# Minibinder design against an IS200/IS605 family transposase

The target is an IS200/IS605 family transposase from an Acidobacteriota bacterium.

Target sequence: MPNTYFNLQFHLVFSTQGRHPWISDDWREAMWAYMGGICRNRGAIALAVGGIAEHAHMLVGFKPTHRLCDLIREIKGGSSEWVHTVQNAPWFDWQDGYAAFSVSASQVPAVRKYILNQETHHLTVSPRDELLQLIQRHGISLDARFIL

Starting binder: GKVIASALSTKDGEPALLILVEAAGPDTEKEMEKAVKKLAKELEEKIKDEKISKKERKQAKAQLELVREFLEEVDFSQFASPDKFTLLAFQFNQ

This is the structural model for those sequences.
Amino acid sequence: MPNTYFNLQFHLVFSTQGRHPWISDDWREAMWAYMGGICRNRGAIALAVGGIAEHAHMLVGFKPTHRLCDLIREIKGGSSEWVHTVQNAPWFDWQDGYAAFSVSASQVPAVRKYILNQETHHLTVSPRDELLQLIQRHGISLDARFIL
Amino acid sequence: GKVIASALSTKDGEPALLILVEAAGPDTEKEMEKAVKKLAKELEEKIKDEKISKKERKQAKAQLELVREFLEEVDFSQFASPDKFTLLAFQFNQ
């Protein structure tokens, strides 16, 4: 019985409001750890968390009882509250929306490595160009109907 | 449209399913199911088209198989939300 669709691992991508570079180098790693903790508290697992000043990437494994939209809402809400209160940055906000890409078990090591090397990856590639590259990596034609 | 479903083949020839949600609402689950079912029908018709290449037909058949398995196995309620958001979903398996 094929069960590829019960492989509940997703590569999540979401950006700060207006793609402002608000995720400071000083606390970025702490933020990633905090977001992983939110996953753990919900019985999910963050296999990787990374990103740069303008966006976050996560590779998350979760159970069939989880709802992806609920988990993402909790990650965004909890991390935003953490930035507001712990880092004293009340202007911080995530942009509405996210991208979620299902990830097969065989692709997990590659996606994890990609996420953990985001700062190196973006030495020559803007965050906007990375989203386009992710979409193109999957062969998607850029269409005006997609939100990019 | 609030929900768009599309199928593609990756550079390695593996099928993928994309679902884009522009504004989530109380009907998002039904709209997602409707969009994916419409995609399956379009793929069935594409496979019958004598004008497409052998490679394109093979890709469409793999895409249709993925889309049908998605319809059978996925709980669309996992994507329902009262808040607006954008969602893209891919499947990389097999």
């Amino acid at each position: 019985m094929p069960n590829t669709y019960f492989n509940l691992q997703f590569h999540l991508v979401f950006s700060t409001q207006g793609r402002h570079p608000w995720i400071s180098d000083d606390w970025r790693e702490a933020m990633w750890a905090y977001m992983g903790g939110i996953c753990r508290n919900r019985g999910a697992i963050a296999l990787a968390v990374g990103g740069i000043a303008e966006h976050a990437h996560m590779l998350v494994g979760f159970k069939p009882t989880h709802r992806l939209c609920d988990l993402i809402r909790e990650i965004k809400g909890g991390s935003s509250e953490w930035v507001h209160t712990v880092q004293n940055a009340p202007w911080f906000d995530w942009q509405d929306g996210y991208a979620a890409f299902s990830v097969s078990a065989s692709q997990v090591p590659a996606v994890r490595k990609y996420i953990l090397n985001q700062e190196t990856h973006h030495l020559t590639v803007s965050p906007r160009d990375e989203l386009l590259q992710l979409i193109q990596r999957h062969g998607i034609s850029l269409d005006a109907r997609f939100i990019l | 449209g609030k929900v768009i479903a599309s199928a593609l083949s990756t550079k390695d020839g593996e099928p993928a399913l994309l679902i884009l949600v522009e504004a989530a609402g109380p009907d998002t689950e039904k709209e997602m199911e409707k969009a994916v079912k419409k995609l399956a029908k379009e793929l069935e018709e594409k496979i019958k088209d004598e004008k497409i290449s052998k490679k394109e037909r093979k890709q469409a058949k793999a895409q249709l198989e993925l889309v049908r398995e998605f319809l059978e196995e996925v709980d669309f309620s996992q994507f329902a939300s009262p808040d607006k958001f954008t969602l893209l979903a891919f499947q990389f398996n097999q």

None of these binders has been made or assayed, so every structure and binding effect is a computed prediction.

## The loops on either side of the third strand

The first mutant has aspartate in place of the binder's Glu22, lysine in place of Glu69 and isoleucine in place of Gln78. Predicted affinity is lower, and the starting design remains the parent. In the parent, Gln78 hydrogen-bonds to the backbone of target Pro64 and His66 and pairs its own backbone with target Leu68, while the two glutamates make little or no contact. The mutant has no reliable pose, but isoleucine's lack of a polar side chain is a plausible cause.

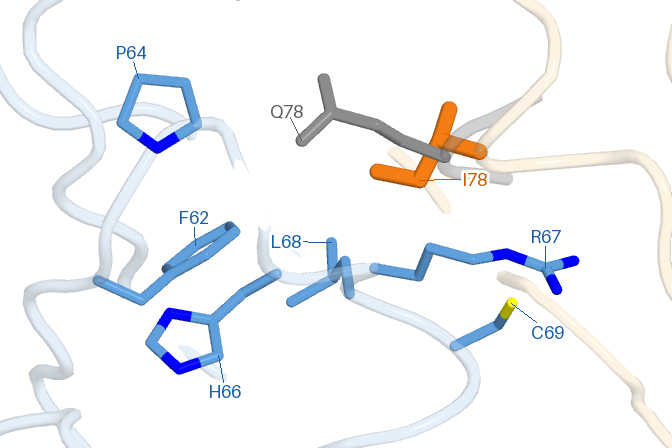
Isoleucine in place of Gln78, overlaid on the parent's pose near target Pro64, His66 and Leu68, with the old side chain gray, the new one orange and target residues blue. The close-ups each come from a single predicted structure, whose polar contacts are dashed; the text counts only contacts that most of the models share.

Valine in place of Leu87, tyrosine in place of Asn93 and asparagine in place of Gln94 are together predicted to weaken binding. The parent's Asn93 rests against target Ser104, and Leu87 grazes target Tyr98 and Ala100. A bulky ring may fit poorly at position 93, though the mutant's placement is too uncertain to tell.

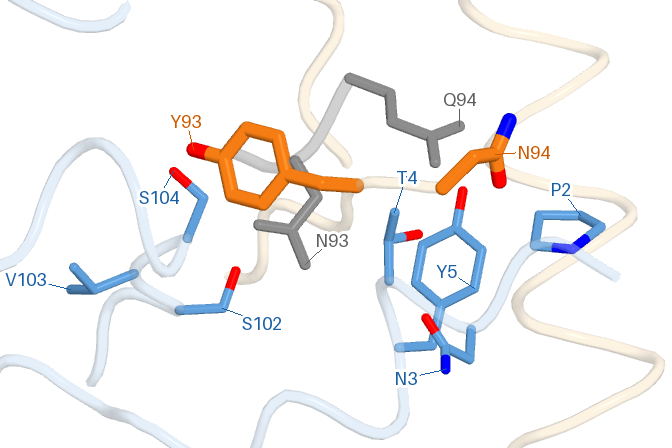
Tyrosine in place of Asn93 and asparagine in place of Gln94, overlaid on the parent's pose near target Tyr5 and Ser104.

With arginine in place of Glu22, valine in place of Thr86 and arginine in place of Gln91, the binder is predicted to bind much better, and this mutant becomes the parent. Val86 packs against target Tyr98, which threonine only brushed; exchanging a hydroxyl for a methyl probably suits the aromatic ring. Arg91 keeps the backbone hydrogen bond to target Ser102 and adds a bond to the backbone of target His138, while Arg22 makes no lasting contact. Elsewhere, binder Ser81 gains a hydrogen bond to target Tyr98, and binder Phe92 and Asn93 settle against target Tyr5. No replacement can be credited alone.

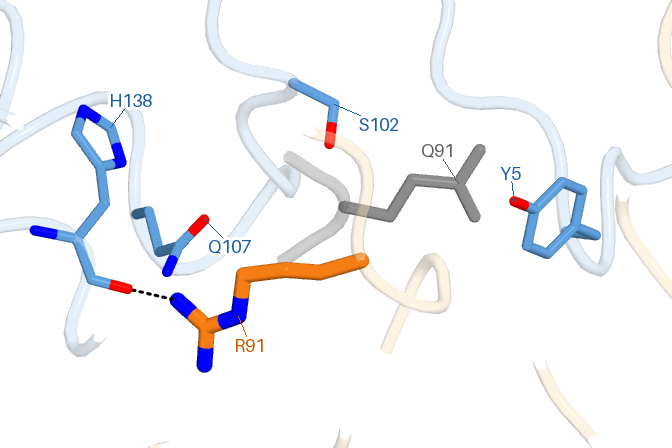
Arginine in place of Gln91, with target Tyr5, Ser102, Gln107 and His138.

## The first and third strands

The next mutant carries isoleucine in place of Leu8, leucine in place of Thr10 and isoleucine in place of Leu88. It is predicted to bind worse. The parent's Leu8 lies against target Ile140, Ser141 and Leu142, whereas Ile8 only skims Ile140. Position 10 loses target Gly139, and position 88 keeps only a faint contact with target Ala100. Thinner packing may explain the drop.

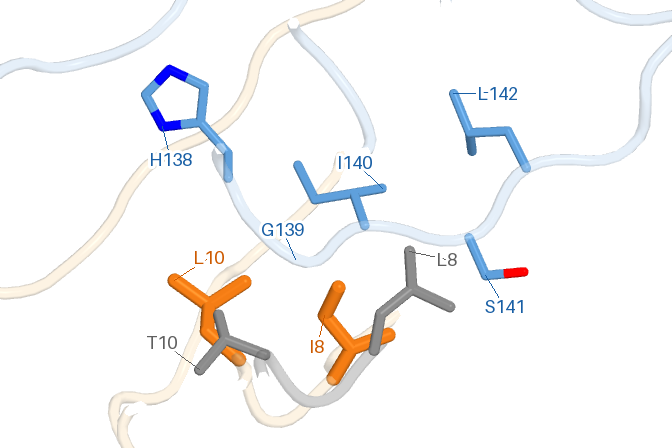
Isoleucine in place of Leu8 and leucine in place of Thr10, beside target residues His138 to Leu142.

Threonine in place of Ile4 and aspartate in place of Asn93 give a higher predicted affinity, and both are carried forward. Position 4 loses its packing against target Phe146. Asp93 leaves target Tyr5 and Asn7, where asparagine packed and hydrogen-bonded, and lies against target Ser104, whose hydroxyl is a reasonable partner for a carboxylate. Binder Asp83 also comes to rest on target Asp96 and Gly97. With so much given up, the contacts do not clearly explain the gain.

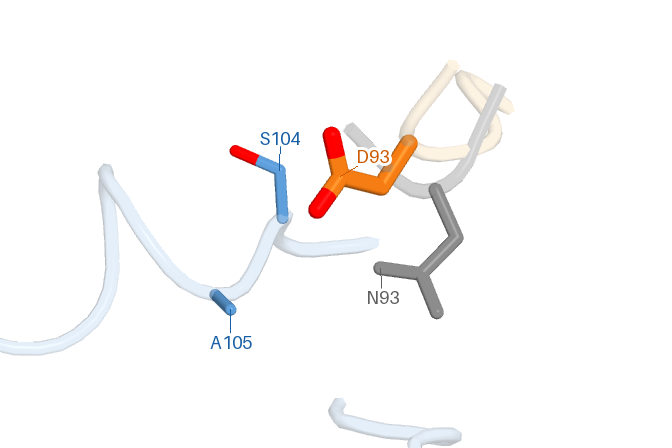
Aspartate in place of Asn93 near target Ser104 and Ala105, with the old binder overlaid on the new pose.

Predicted affinity is far lower with tyrosine in place of Leu8 and isoleucine in place of Ala89. In the parent, Ala89 pairs its backbone with target Ala100 and Ser102 and packs against target Phe101. Ile89 loses these contacts and meets target Phe10 as the pose shifts, with binder Lys84 and Val86 now pairing with target Tyr98. Tyr8 reaches target Ile140 and Leu142, where Leu8 no longer had a stable contact. A larger side chain at 89 may push the paired strands out of alignment, although Tyr8 could contribute.

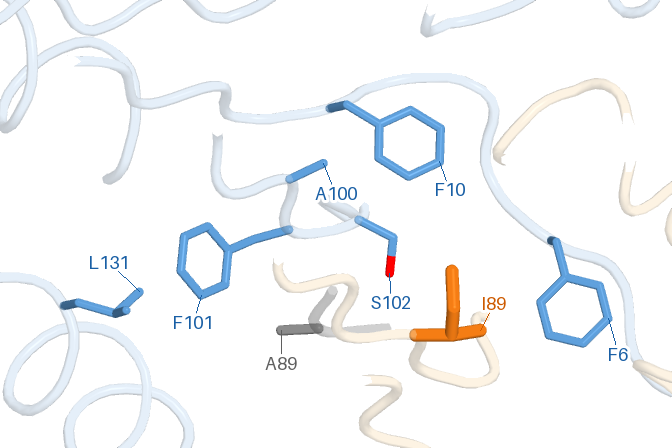
Isoleucine in place of Ala89, among target Phe10, Ala100, Phe101 and Ser102.

## The loop before the third strand, and the first two strands

A mutant with tyrosine in place of Lys11, glutamine in place of Asp12, tyrosine in place of Asp83 and isoleucine in place of Leu88 is predicted to bind much worse. The parent's Asp83 packs against target Asp96, Gly97 and Tyr98, despite sharing Asp96's charge. Tyrosine removes that repulsion but may be too large for the spot. No dependable pose emerges to check this.

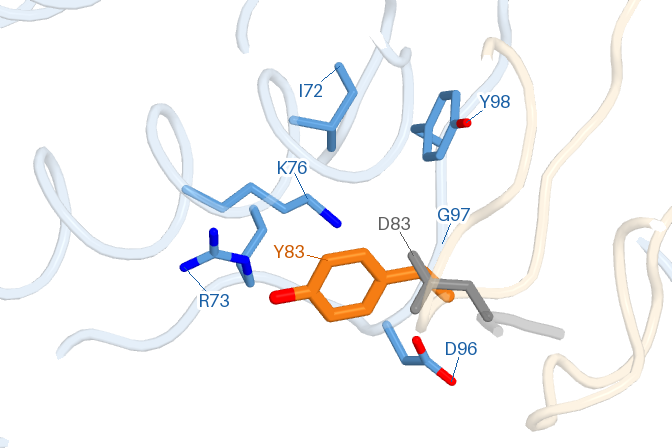
Tyrosine in place of Asp83, near target Lys76, Asp96, Gly97 and Tyr98.

Valine in place of Leu8, serine in place of Leu18 and arginine in place of Lys84 are predicted to weaken binding greatly. Position 8 stays out of contact, while Ser18 gains a hydrogen bond to the backbone of target His138 and packs against target Ile140. However, Arg84 loses lysine's light touch on target Asp96 and Gly97, binder Asp83 leaves target Asp96, and binder Ser81 loses its bond to target Tyr98. A loosened loop, or a binder core weakened by losing the leucines, may outweigh the gains.

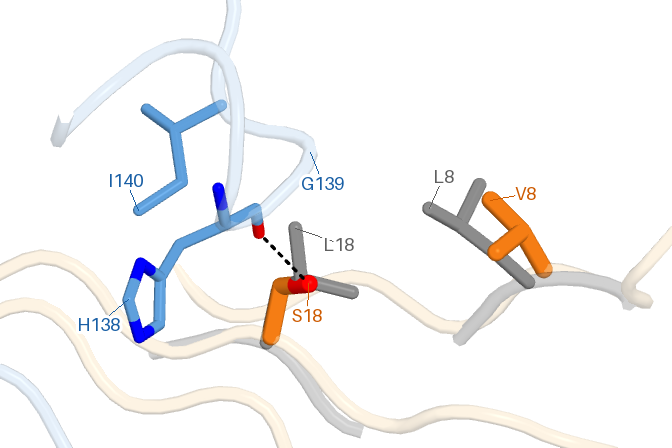
Valine in place of Leu8 and serine in place of Leu18 near target His138, Gly139 and Ile140, with the old binder overlaid on the new pose.

Isoleucine in place of Phe79, methionine in place of Ala80 and isoleucine in place of Lys84 leave predicted affinity much lower. The parent's Phe79 packs against target Phe10 and Leu68, while the other two residues only graze the target. Isoleucine is hydrophobic too, but probably cannot fill the space of a flat ring. The mutant cannot be placed with confidence.

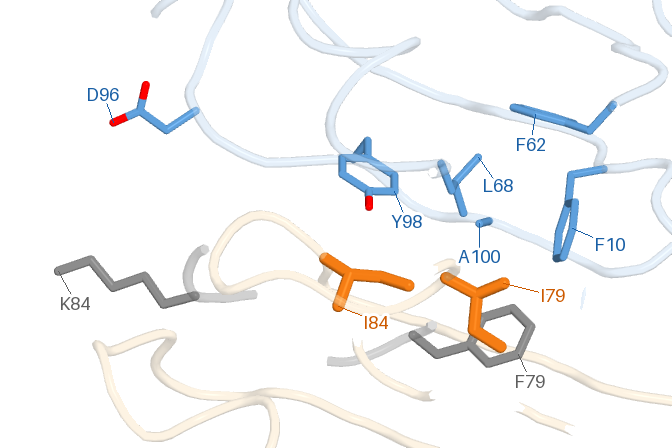
Isoleucine in place of Phe79 and of Lys84, with target Phe10, Phe62, Leu68, Asp96 and Tyr98.

With alanine in place of Leu8 and threonine in place of Ser9, the binder is predicted to bind far worse. Neither parent residue holds a steady target contact, and the mutant has no clear pose, so contacts offer no explanation. Leu8 may help support the binder's own fold.

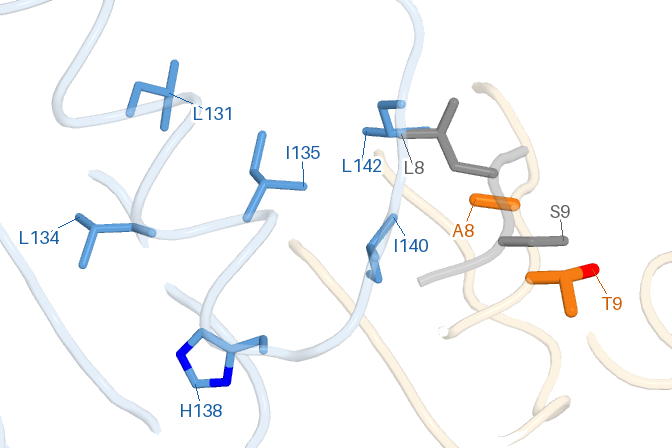
Alanine in place of Leu8 and threonine in place of Ser9, near target Ile135, His138, Ile140 and Leu142.

Another mutant combines lysine in place of Thr10, tyrosine in place of Lys11 and tyrosine in place of Asp83. Predicted affinity is far lower, and the pose is uncertain. Of the three parent residues, only Asp83 sits steadily on the target, at Asp96, Gly97 and Tyr98. Crowding there is again plausible, but both Tyr83 mutants also carry Tyr11, so the two effects cannot be separated.

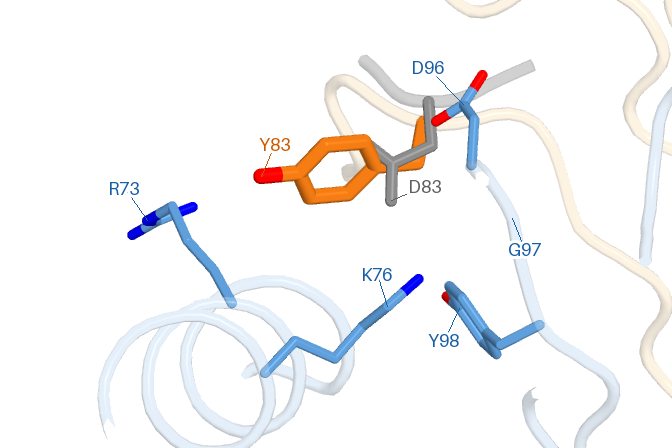
Tyrosine in place of Asp83, with target Arg73, Lys76, Asp96, Gly97 and Tyr98.

## The third strand and the loop leading into it

Methionine in place of Leu18, histidine in place of Phe85, asparagine in place of Val86 and serine in place of Arg91 are predicted to weaken binding sharply. Positions 85 and 86 lose their backbone pairing and packing with target Tyr98, and position 91 loses its bond to target Ser102. The binder adopts a different pose, in which Met18 meets target Phe101. Polar side chains at 85 and 86 may undermine the strand that seats it.

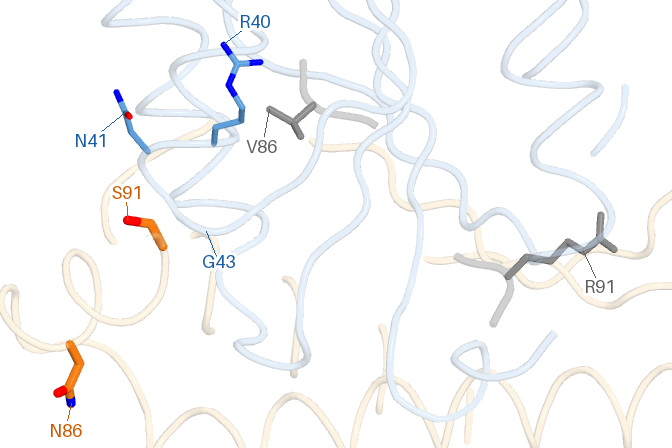
Serine in place of Arg91 and asparagine in place of Val86, with target Arg40, Asn41 and Gly43 and the old binder overlaid on the new pose.

The mutant with serine in place of Leu8, tyrosine in place of Asp12 and lysine in place of Ala89 is predicted to bind much worse. Only Ala89 has steady target contacts in the parent, at Ala100, Phe101 and Ser102. No trustworthy pose is found, but lysine, like isoleucine, may be too large there. Both mutants at 89 also replace Leu8, which leaves the cause open.

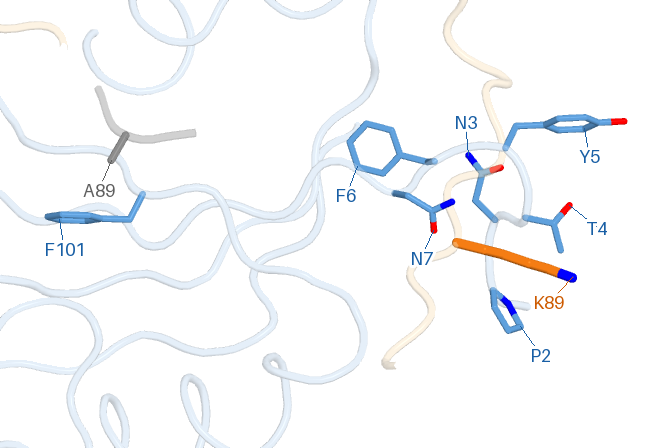
Lysine in place of Ala89, overlaid on the parent's pose near target Tyr5, Phe6 and Phe101.

Predicted affinity is also far lower with valine in place of Thr10, histidine in place of Arg22, and isoleucine in place of both Phe79 and Phe85. In the parent, Phe79 covers target Phe10 and Leu68, and Phe85 pairs with target Tyr98. The mutant's pose is unresolved, but the result fits a preference for the ring at 79.

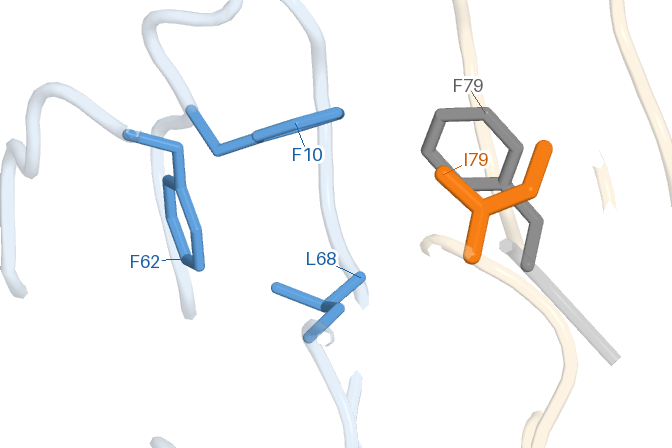
Isoleucine in place of Phe79, with target Phe10, Phe62 and Leu68.

Lysine in place of Glu50, isoleucine in place of Phe76, proline in place of Ser81 and aspartate in place of Pro82 are predicted to strengthen binding, and all four are kept. Asp82 retains proline's packing against target Cys69 and forms a salt bridge with target Arg73, although target Asp70 is close. Binder Asp83 gains a salt bridge with target Lys76 and trades packing on target Gly97 for a bond to its backbone. Pro81 gives up serine's hydrogen bond to target Tyr98, and positions 50 and 76 remain off the interface. Better charge matching is the likeliest reason for the gain.

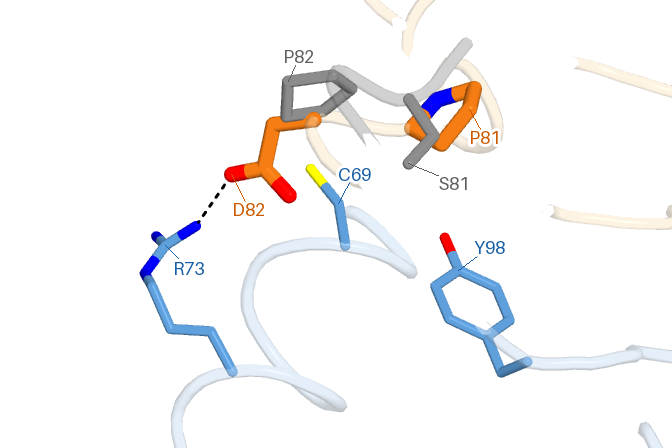
Aspartate in place of Pro82 and proline in place of Ser81, with target Cys69, Arg73 and Tyr98.

## The whole interface

This last mutant is the best overall, with a confidently modelled interface and a much higher predicted affinity than the start. It carries Thr4, Arg22, Lys50, Ile76, Pro81, Asp82, Val86, Arg91 and Asp93.

Final binder: GKVTASALSTKDGEPALLILVRAAGPDTEKEMEKAVKKLAKELEEKIKDKKISKKERKQAKAQLELVREFLEEVDISQFAPDDKFVLLAFRFDQ

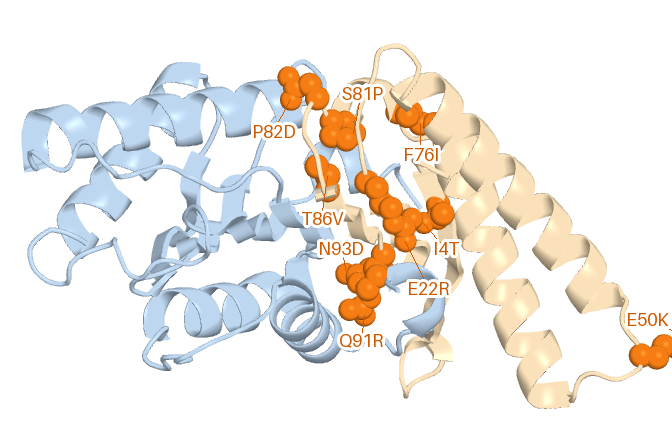
The final complex, with the target pale blue, the binder pale orange and side chains that differ from the start as orange spheres.

The predictions favor a binder whose residues 84 to 91 run along target Gly97 to Ser102, held by backbone hydrogen bonds. This strand appears to need a small side chain at 89 and hydrophobic ones at 85 to 87, with Val86 on target Tyr98 and Leu87 on target Ala99, Ile135 and Phe146. Binder Phe90 and Phe92 add aromatic packing on target Phe10 and Tyr5, Leu20 covers target Phe146, and a compact polar residue at 93 meets target Ser104.

In the preceding loop, the predictions favor glutamine at 78 for the target backbone around His66, phenylalanine at 79 for target Phe10, Phe62 and Leu68, and aspartates at 82 and 83 for target Arg73 and Lys76. They disfavor bulk at 83 or 89, polar residues at 85 and 86, isoleucine at 78 or 79, and replacing Leu8, though each of these was tried only alongside other replacements.